Scientist: What surface does this minibinder cover on the CUB domain of the Drosophila melanogaster cubilin homolog? Here are the sequences.

Target: CGGHIHASSGELTSPEYPANYSAGLDCDWHLTGTIDHLLEIQVENFELEQSPNCSADYLEVRNGGGTDSPLIGRFCGRDIPARIPGFSHEMRLILHTDSAINGRGFRLRWRIF

Starting binder, 66 residues: SADFILRKLIAFFEEATDTASDRELLIYAEWTEANFKAMGMEEQAAQFRKASKKFIKRSRARKARQ

Backbone model:
Amino acid sequence: CGGHIHASSGELTSPEYPANYSAGLDCDWHLTGTIDHLLEIQVENFELEQSPNCSADYLEVRNGGGTDSPLIGRFCGRDIPARIPGFSHEMRLILHTDSAINGRGFRLRWRIF
Amino acid sequence: SADFILRKLIAFFEEATDTASDRELLIYAEWTEANFKAMGMEEQAAQFRKASKKFIKRSRARKARQ
Repeated sequence: CGGHIHASSGELTSPEYPANYSAGLDCDWHLTGTIDHLLEIQVENFELEQSPNCSADYLEVRNGGGTDSPLIGRFCGRDIPARIPGFSHEMRLILHTDSAINGRGFRLRWRIF
Repeated sequence: SADFILRKLIAFFEEATDTASDRELLIYAEWTEANFKAMGMEEQAAQFRKASKKFIKRSRARKARQ
């Protein structure tokens, strides 16, 4: 799961969606859209296991293509905005799940704006 | 440029007031300001904060009339 995706729009799901995701995932997506445009994530469904400070299961969204790029947000549970704007033409999305209780996961779309 | 990004995100935020809840708007505003600061764009963070407060106030007034 993961990879570098070059496209102005697309769709991402957690593994096995709409079935529950597996434990022990580390998925890493690098999205590259179009220069001179920003990326936006549109959240259609989102359910990860809730934990303090999202310390167990989480989706991290970063501004830029590097793993050290600035953090836009870190999300778990069901508490995520419907739209997440980026700050460049690249974004990085990281799904981490531990060996604990799992949720349904997510379905996301992205587009340039 | 930092000003280009600011203009795009102000436009995004203004558009979001049509559909987003007040809670979501506050989250967007806080995140966007924090992300500008994390990128060292302090002037843009301040300008975004000023604009977002205006748009939130307008959104609340519009919803109150409905």

Colleague: It covers strands and loops where the target's nonpolar Leu38, Pro81, Pro85, Phe87 and Phe113 lie beside the charged Glu40 and Arg83. The binder's first helix presents Lys8, Leu9 and Phe12, and its second presents Tyr28, Trp31, Thr32 and Asn35, among others. All structures and binding outcomes here are computed, not measured.

Scientist: Can you tell me whether K8L with E24Q damages the interface?

Colleague: Yes, binding likely suffers greatly. In the starting binder, Lys8 rests against target Leu38 and Phe113 and hydrogen-bonds to the latter's backbone, while Glu24 bonds to the backbone of target Ala82. The candidate cannot be placed reliably, so its contacts offer no explanation.

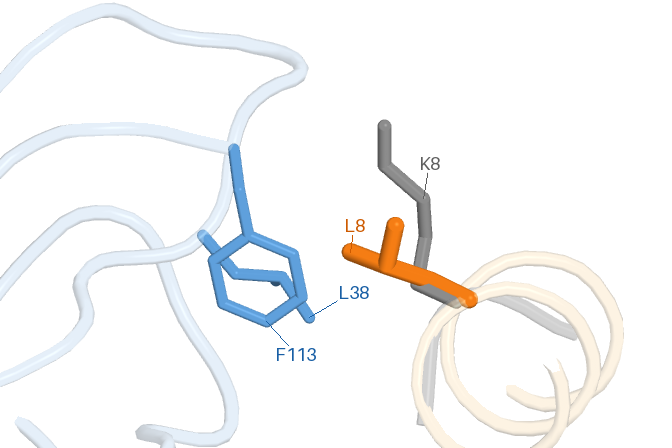
K8L is overlaid on the earlier pose, with the old side chain gray, the new one orange, and target Leu38 and Phe113 blue. In every panel, a dashed line is a polar contact in that particular model; some don't hold up in repeat predictions, and the text doesn't count them.

Scientist: How would F12H with W31I change engagement with the target?

Colleague: It greatly strengthens predicted engagement, and both substitutions carry forward. Binder Phe12 only lay against target Glu40 and Arg83, whereas His12 hydrogen-bonds to them. Binder Ile31 meets target Ile72 in place of Phe75, Pro81 and Ile84. Binder Tyr28 also gains a hydrogen bond to Glu40, though binder Glu15 loses its salt bridge to Arg83. A polar residue plausibly suits this charged patch, but neither substitution can take the credit alone.

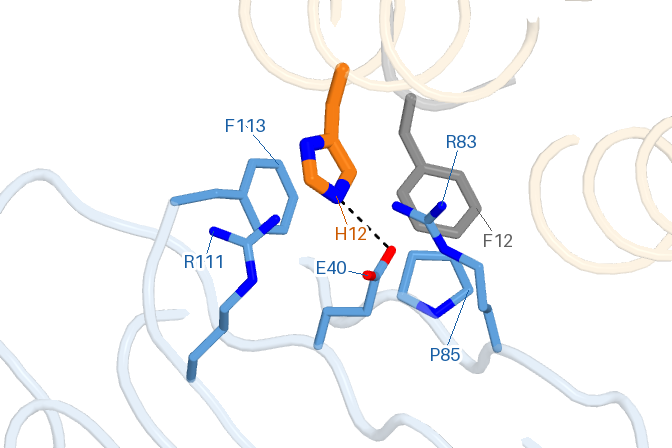
F12H is shown with target Glu40, Arg83 and Phe113.

Scientist: Does I31D with T32L sacrifice binding strength?

Colleague: Yes, predicted strength falls far below that of the best design so far. On the second helix, Asp31 gives up target Ile72 and only grazes Pro81, while Leu32 adds target Pro85. The hydrogen bonds from binder His12 to target Arg83 and binder Tyr28 to target Glu40 disappear. A carboxylate facing nonpolar surface may be costly, though the larger leucine could contribute.

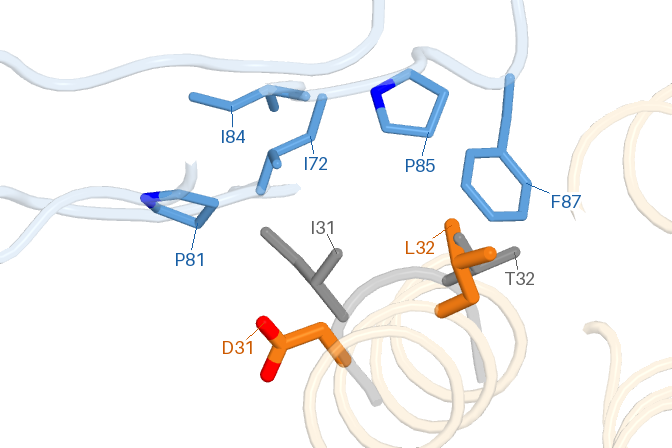
I31D and T32L appear with target Ile72, Pro81, Pro85 and Phe87.

Scientist: Does L9I damage the interface?

Colleague: No, binding likely holds. This first-helix position loses target Pro85 but keeps Leu38, Phe87 and Phe113, so the hydrophobic patch seems to accept different branching. With no clear gain, the binder keeps Leu9.

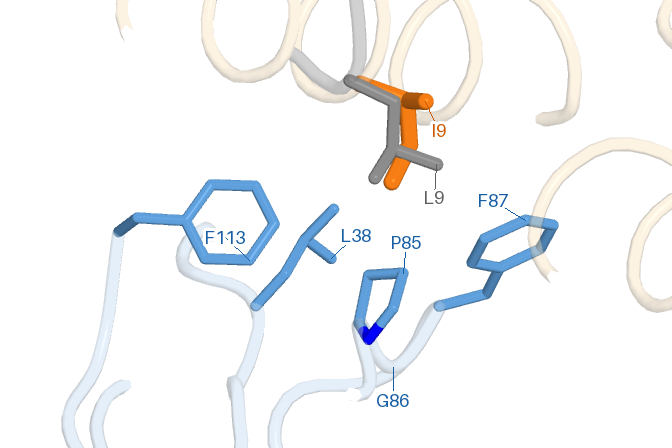
L9I is shown among target Leu38, Pro85, Phe87 and Phe113.

Scientist: How would K8R with L9M change engagement?

Colleague: It leaves modelled engagement about unchanged. Binder Arg8 keeps the lysine's contacts and adds a hydrogen bond to the backbone of target Asp36. Binder Met9 loses target Leu38 but still covers Pro85, Phe87 and Phe113. Both preserve the original chemical character, and neither is adopted.

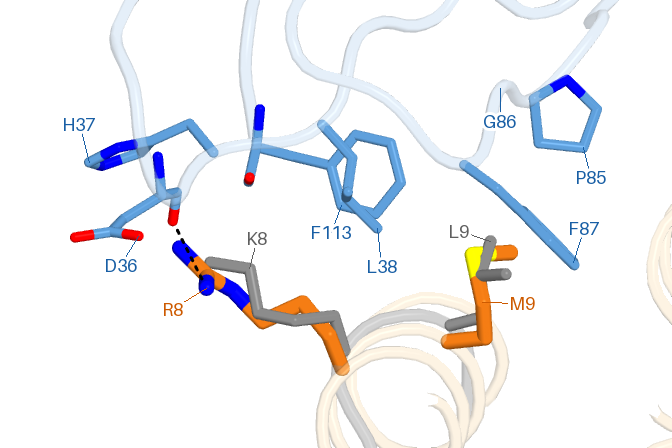
K8R and L9M appear with target Asp36, Leu38, Phe87 and Phe113.

Scientist: Does I31M sacrifice strength?

Colleague: No, predicted strength is preserved. The side chain shifts from target Ile72 to Pro81 and Ile84, apparently an even exchange of nonpolar contacts. Ile31 stays in the binder.

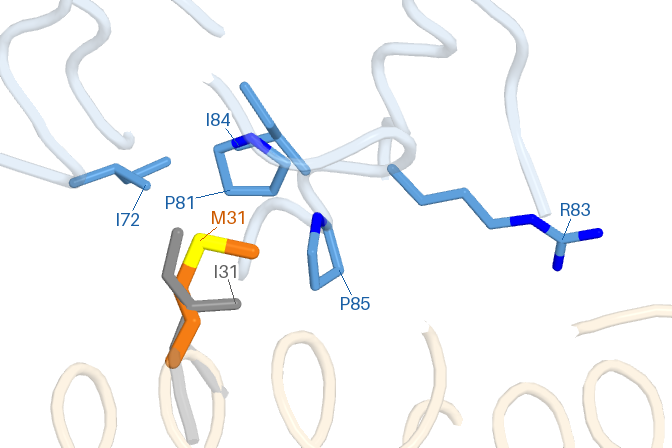
I31M is shown with target Ile72, Pro81 and Ile84.

Scientist: Would F4N harm the interface?

Colleague: No, binding likely holds. Near the binder's N-terminus, Phe4 leans on target Asp36, while Asn4 finds no lasting partner. Binder Lys8 also leaves target Phe113 for the backbone of Asp36. The ring seems dispensable, but the substitution is not kept.

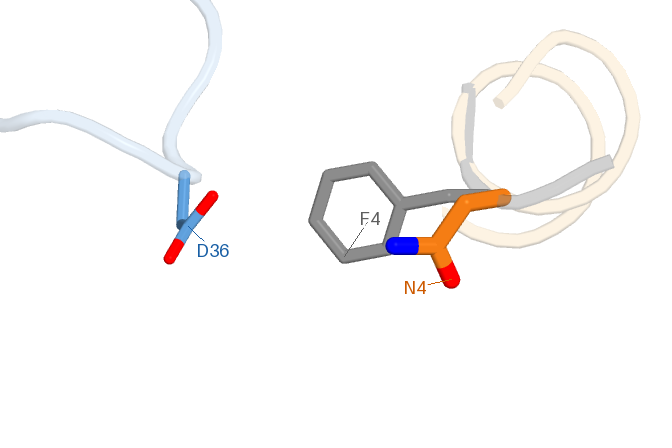
F4N appears beside target Asp36.

Scientist: What would Y28Q with F36I do to engagement?

Colleague: It sharply weakens predicted engagement. Binder Tyr28 hydrogen-bonds to target Glu40 and lies across Arg83 and Pro85, whereas glutamine retains only Arg83. Binder position 36 still touches target Phe87, but binder Thr32 no longer does, and His12 loses its bond to target Arg83. Losing the tyrosine's ring and hydroxyl is a plausible cause, although F36I may share the blame.

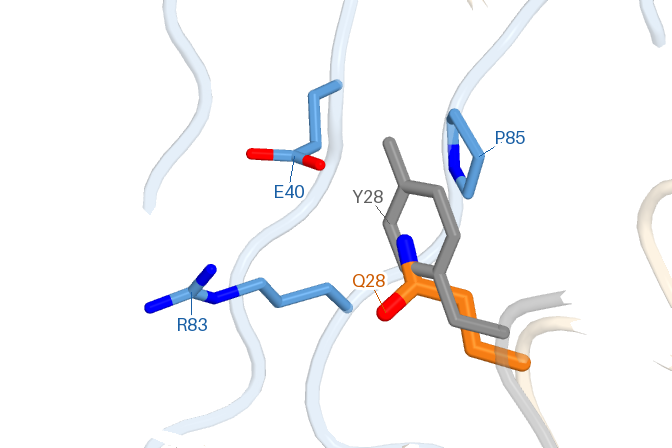
Y28Q is shown with target Glu40, Arg83 and Pro85.

Scientist: Does H12E with E42P cost binding strength?

Colleague: No, computed strength is preserved. Binder Glu12 replaces the histidine's hydrogen bonds with salt bridges to target Arg83 and Arg111, but sits near the negative Glu40, which may offset them. Position 42, on the binder's third helix, has no persistent target contact either way. Neither substitution carries forward.

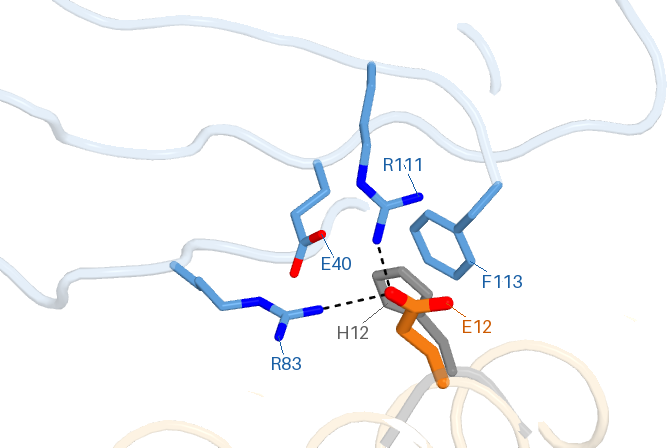
H12E appears with target Glu40, Arg83, Arg111 and Phe113.

Scientist: Can you tell whether F4W with L9F damages the interface?

Colleague: Yes, binding likely suffers badly. Binder Trp4 adds target Leu38 to its Asp36 contact, and binder Phe9 keeps the leucine's partners. Meanwhile binder Lys8 loses Leu38, and binder Asn35 loses target Ile72. The larger rings may crowd the first helix, but these modest changes hardly explain so large a drop.

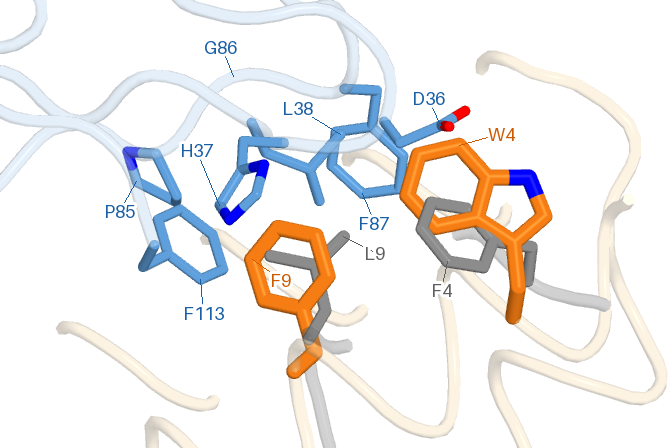
F4W and L9F are shown with target Asp36, Leu38, Phe87 and Phe113.

Scientist: How would H12R with A16I change engagement?

Colleague: It strengthens predicted engagement, making this candidate the best design so far. Binder Arg12 trades the histidine's hydrogen bonds for a salt bridge with target Glu40 and stays against Phe113, despite the nearby positive Arg83 and Arg111. One helical turn along, Ile16 rests on target Arg83, which alanine scarcely reached, and binder Ile31 gains target Pro85. The salt bridge, the added packing or both may outweigh the repulsion.

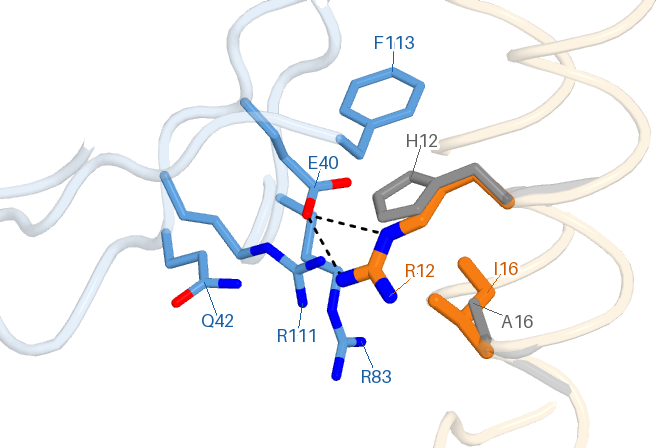
H12R and A16I appear with target Glu40, Arg83, Arg111 and Phe113.

Scientist: Does K8F with N35W sacrifice strength?

Colleague: Yes, much of the predicted strength is lost. Binder Phe8 still touches target Leu38 and Phe113 but lacks the lysine's backbone hydrogen bond. Binder Trp35 reaches beyond target Phe87 to Asn63 and Pro70, yet binder Ile5 and Phe36 lose Phe87, and binder Ile31 loses target Pro81. Either the missing bond or the added bulk could be responsible.

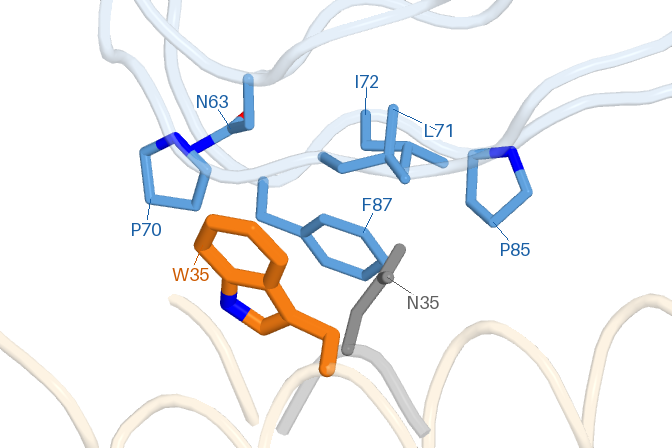
N35W is shown with target Asn63, Pro70 and Phe87.

Scientist: Would E24W with N35G damage the interface?

Colleague: Yes, binding likely suffers severely. On the second helix, Trp24 stays against target Ala82 but forfeits the salt bridge that Glu24 now makes with target Arg83. Binder Ile16 loses Arg83 too. Binder Gly35 only brushes target Phe87, where asparagine made fuller contact, and glycine may also destabilize the helix. These effects cannot be separated here.

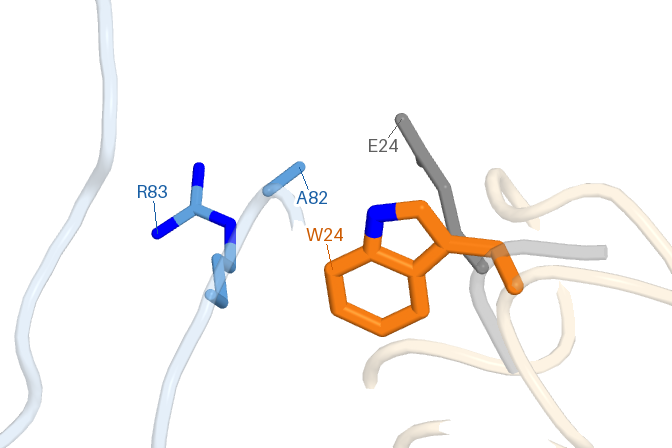
E24W appears beside target Ala82 and Arg83.

Scientist: How would L9H alter engagement?

Colleague: It weakens modelled engagement. Histidine keeps target Phe87 and Phe113, exchanges Leu38 for Pro85, and hydrogen-bonds to the backbone of Gly86. That bond probably fails to repay the cost of burying a polar ring in a hydrophobic patch that accepts leucine, isoleucine and methionine.

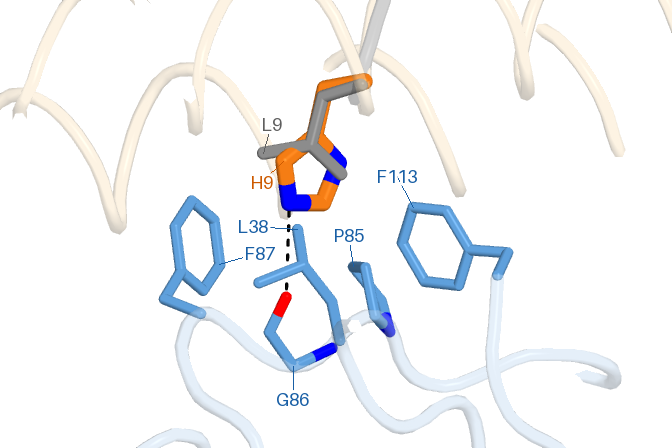
L9H is shown with target Leu38, Pro85, Gly86, Phe87 and Phe113.

Scientist: Does I5V give up any strength?

Colleague: No, strength is expected to be preserved. The smaller valine keeps this first-helix position against target Phe87 and also meets Leu38, so either branched side chain seems adequate. The binder retains Ile5.

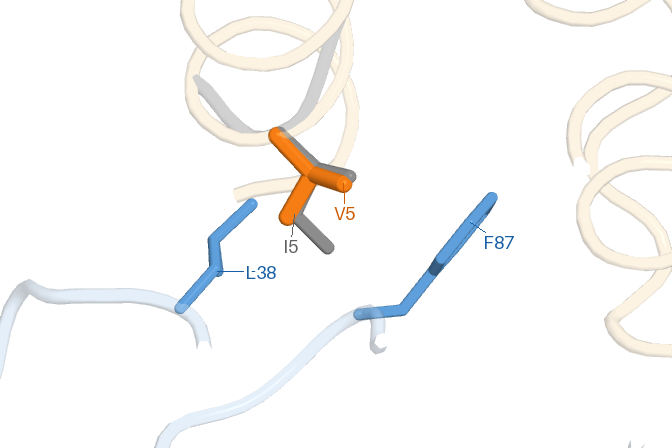
I5V appears with target Leu38 and Phe87.

Scientist: Does T19Q with Y28D hurt the interface?

Colleague: Yes, binding likely suffers. Thr19, on the first helix, only skims target Arg83, and glutamine makes no stable contact. Binder Asp28 forms a salt bridge with Arg83 but loses the tyrosine's hydrogen bond to target Glu40 and its contact with Pro85. As with Y28Q, this suggests that reaching Arg83 alone is insufficient, though neither candidate isolates position 28.

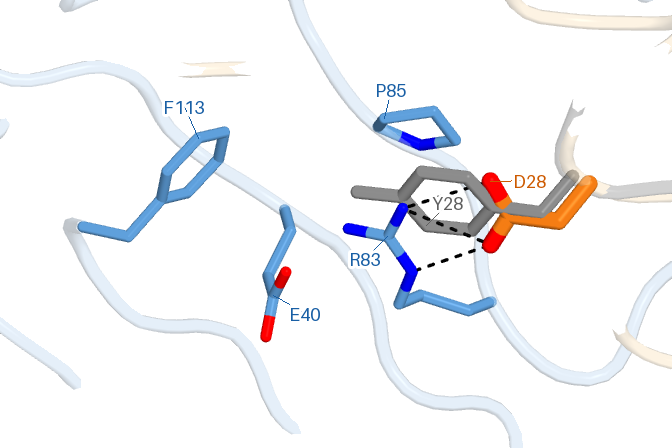
Y28D is shown with target Glu40, Arg83 and Pro85.

Scientist: How would I27W with M39Y change engagement?

Colleague: It leaves predicted engagement about the same. On the second helix, Trp27 extends from target Pro81 to Asp79 and Ile80. Binder Tyr39 keeps target Phe87, adds Asn63 and Pro70, and hydrogen-bonds to the Asn63 backbone. The contacts do not reveal why the wider footprint brings no benefit, and neither substitution is kept.

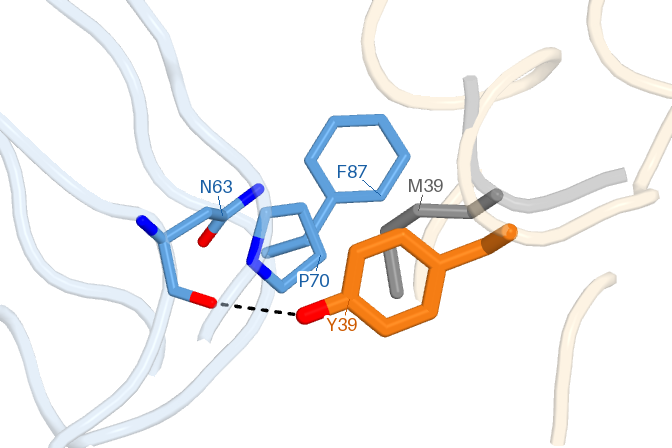
M39Y appears with target Asn63, Pro70 and Phe87.

Scientist: Does I27V sacrifice strength?

Colleague: No, computed strength is preserved. Valine still meets target Pro81, although binder Ile31 loses that contact and binder Leu9 gains target Pro85. Position 27 seems tolerant of size, and isoleucine stays.

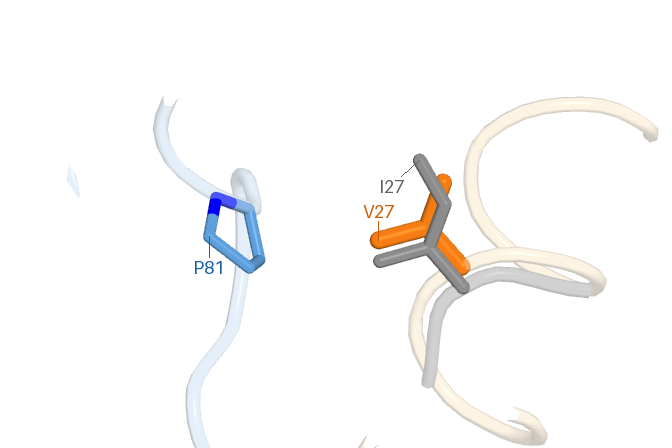
I27V is shown beside target Pro81.

Scientist: Can you tell me whether N35E damages the interface?

Colleague: No, it likely benefits binding, and the substitution is kept. Like the asparagine, binder Glu35 lies against target Phe87, but it also touches Ile72 and hydrogen-bonds to Asn63. Elsewhere, binder Leu9 exchanges target Leu38 for Pro85, which binder Ile31 loses. The longer side chain plausibly spans the nonpolar surface to reach a polar partner without tryptophan's bulk.

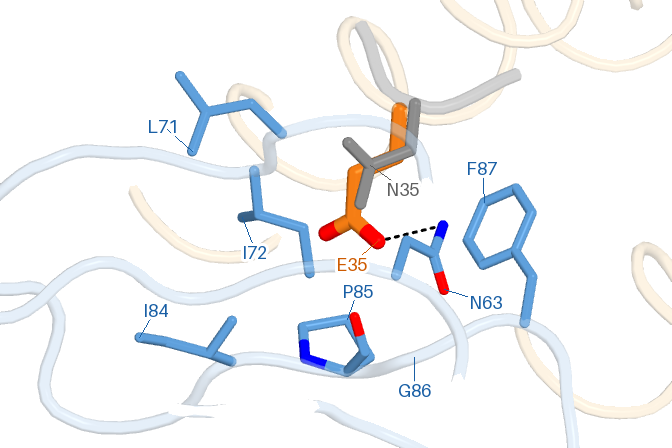
N35E appears with target Asn63, Ile72 and Phe87.

Scientist: Which design is best overall?

Colleague: The one carrying F12R, A16I, W31I and N35E relative to the start, which it far surpasses in predicted binding.

Its sequence is: SADFILRKLIARFEEITDTASDRELLIYAEITEAEFKAMGMEEQAAQFRKASKKFIKRSRARKARQ

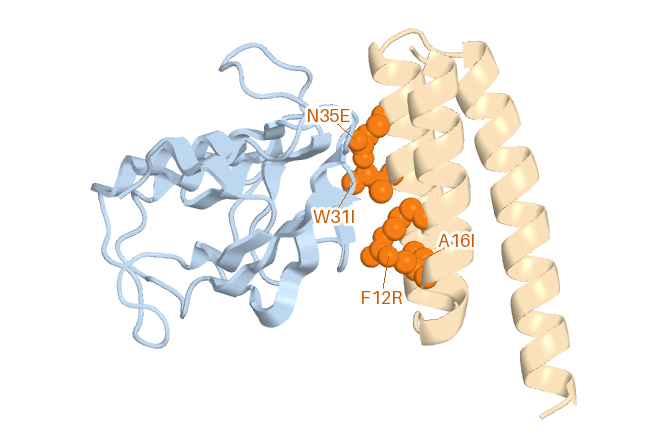
The whole final complex shows the target in pale blue and the binder in pale orange, with side chains that differ from the start as orange spheres.

Scientist: So what does this target want from a binder?

Colleague: Over the target's nonpolar surface, the predictions favor aliphatic side chains: leucine, isoleucine or methionine at binder position 9, and isoleucine or methionine at 31. Binder Ile5, Thr32, Phe36 and Met39 help surround target Phe87. Lysine or arginine at binder position 8 combines packing with a hydrogen bond to the target backbone.

Around target Glu40 and Arg83, they favor a polar or charged residue at binder position 12, with the best result from arginine paired with isoleucine at 16. They also favor keeping binder Tyr28, which both packs and hydrogen-bonds, and probably Glu24. Glutamate at binder position 35, reaching target Asn63, is the only gain traced to a single substitution.

The predictions disfavor histidine at binder position 9. Less certainly, because these came in pairs, they disfavor aspartate at 31, a nonpolar residue at 8, larger rings at 4 and 9 together, replacing Tyr28, and glycine or tryptophan at 35. Extra bulk at 27 and 39 brings no predicted gain, so matching the local chemistry appears to matter more than covering more surface.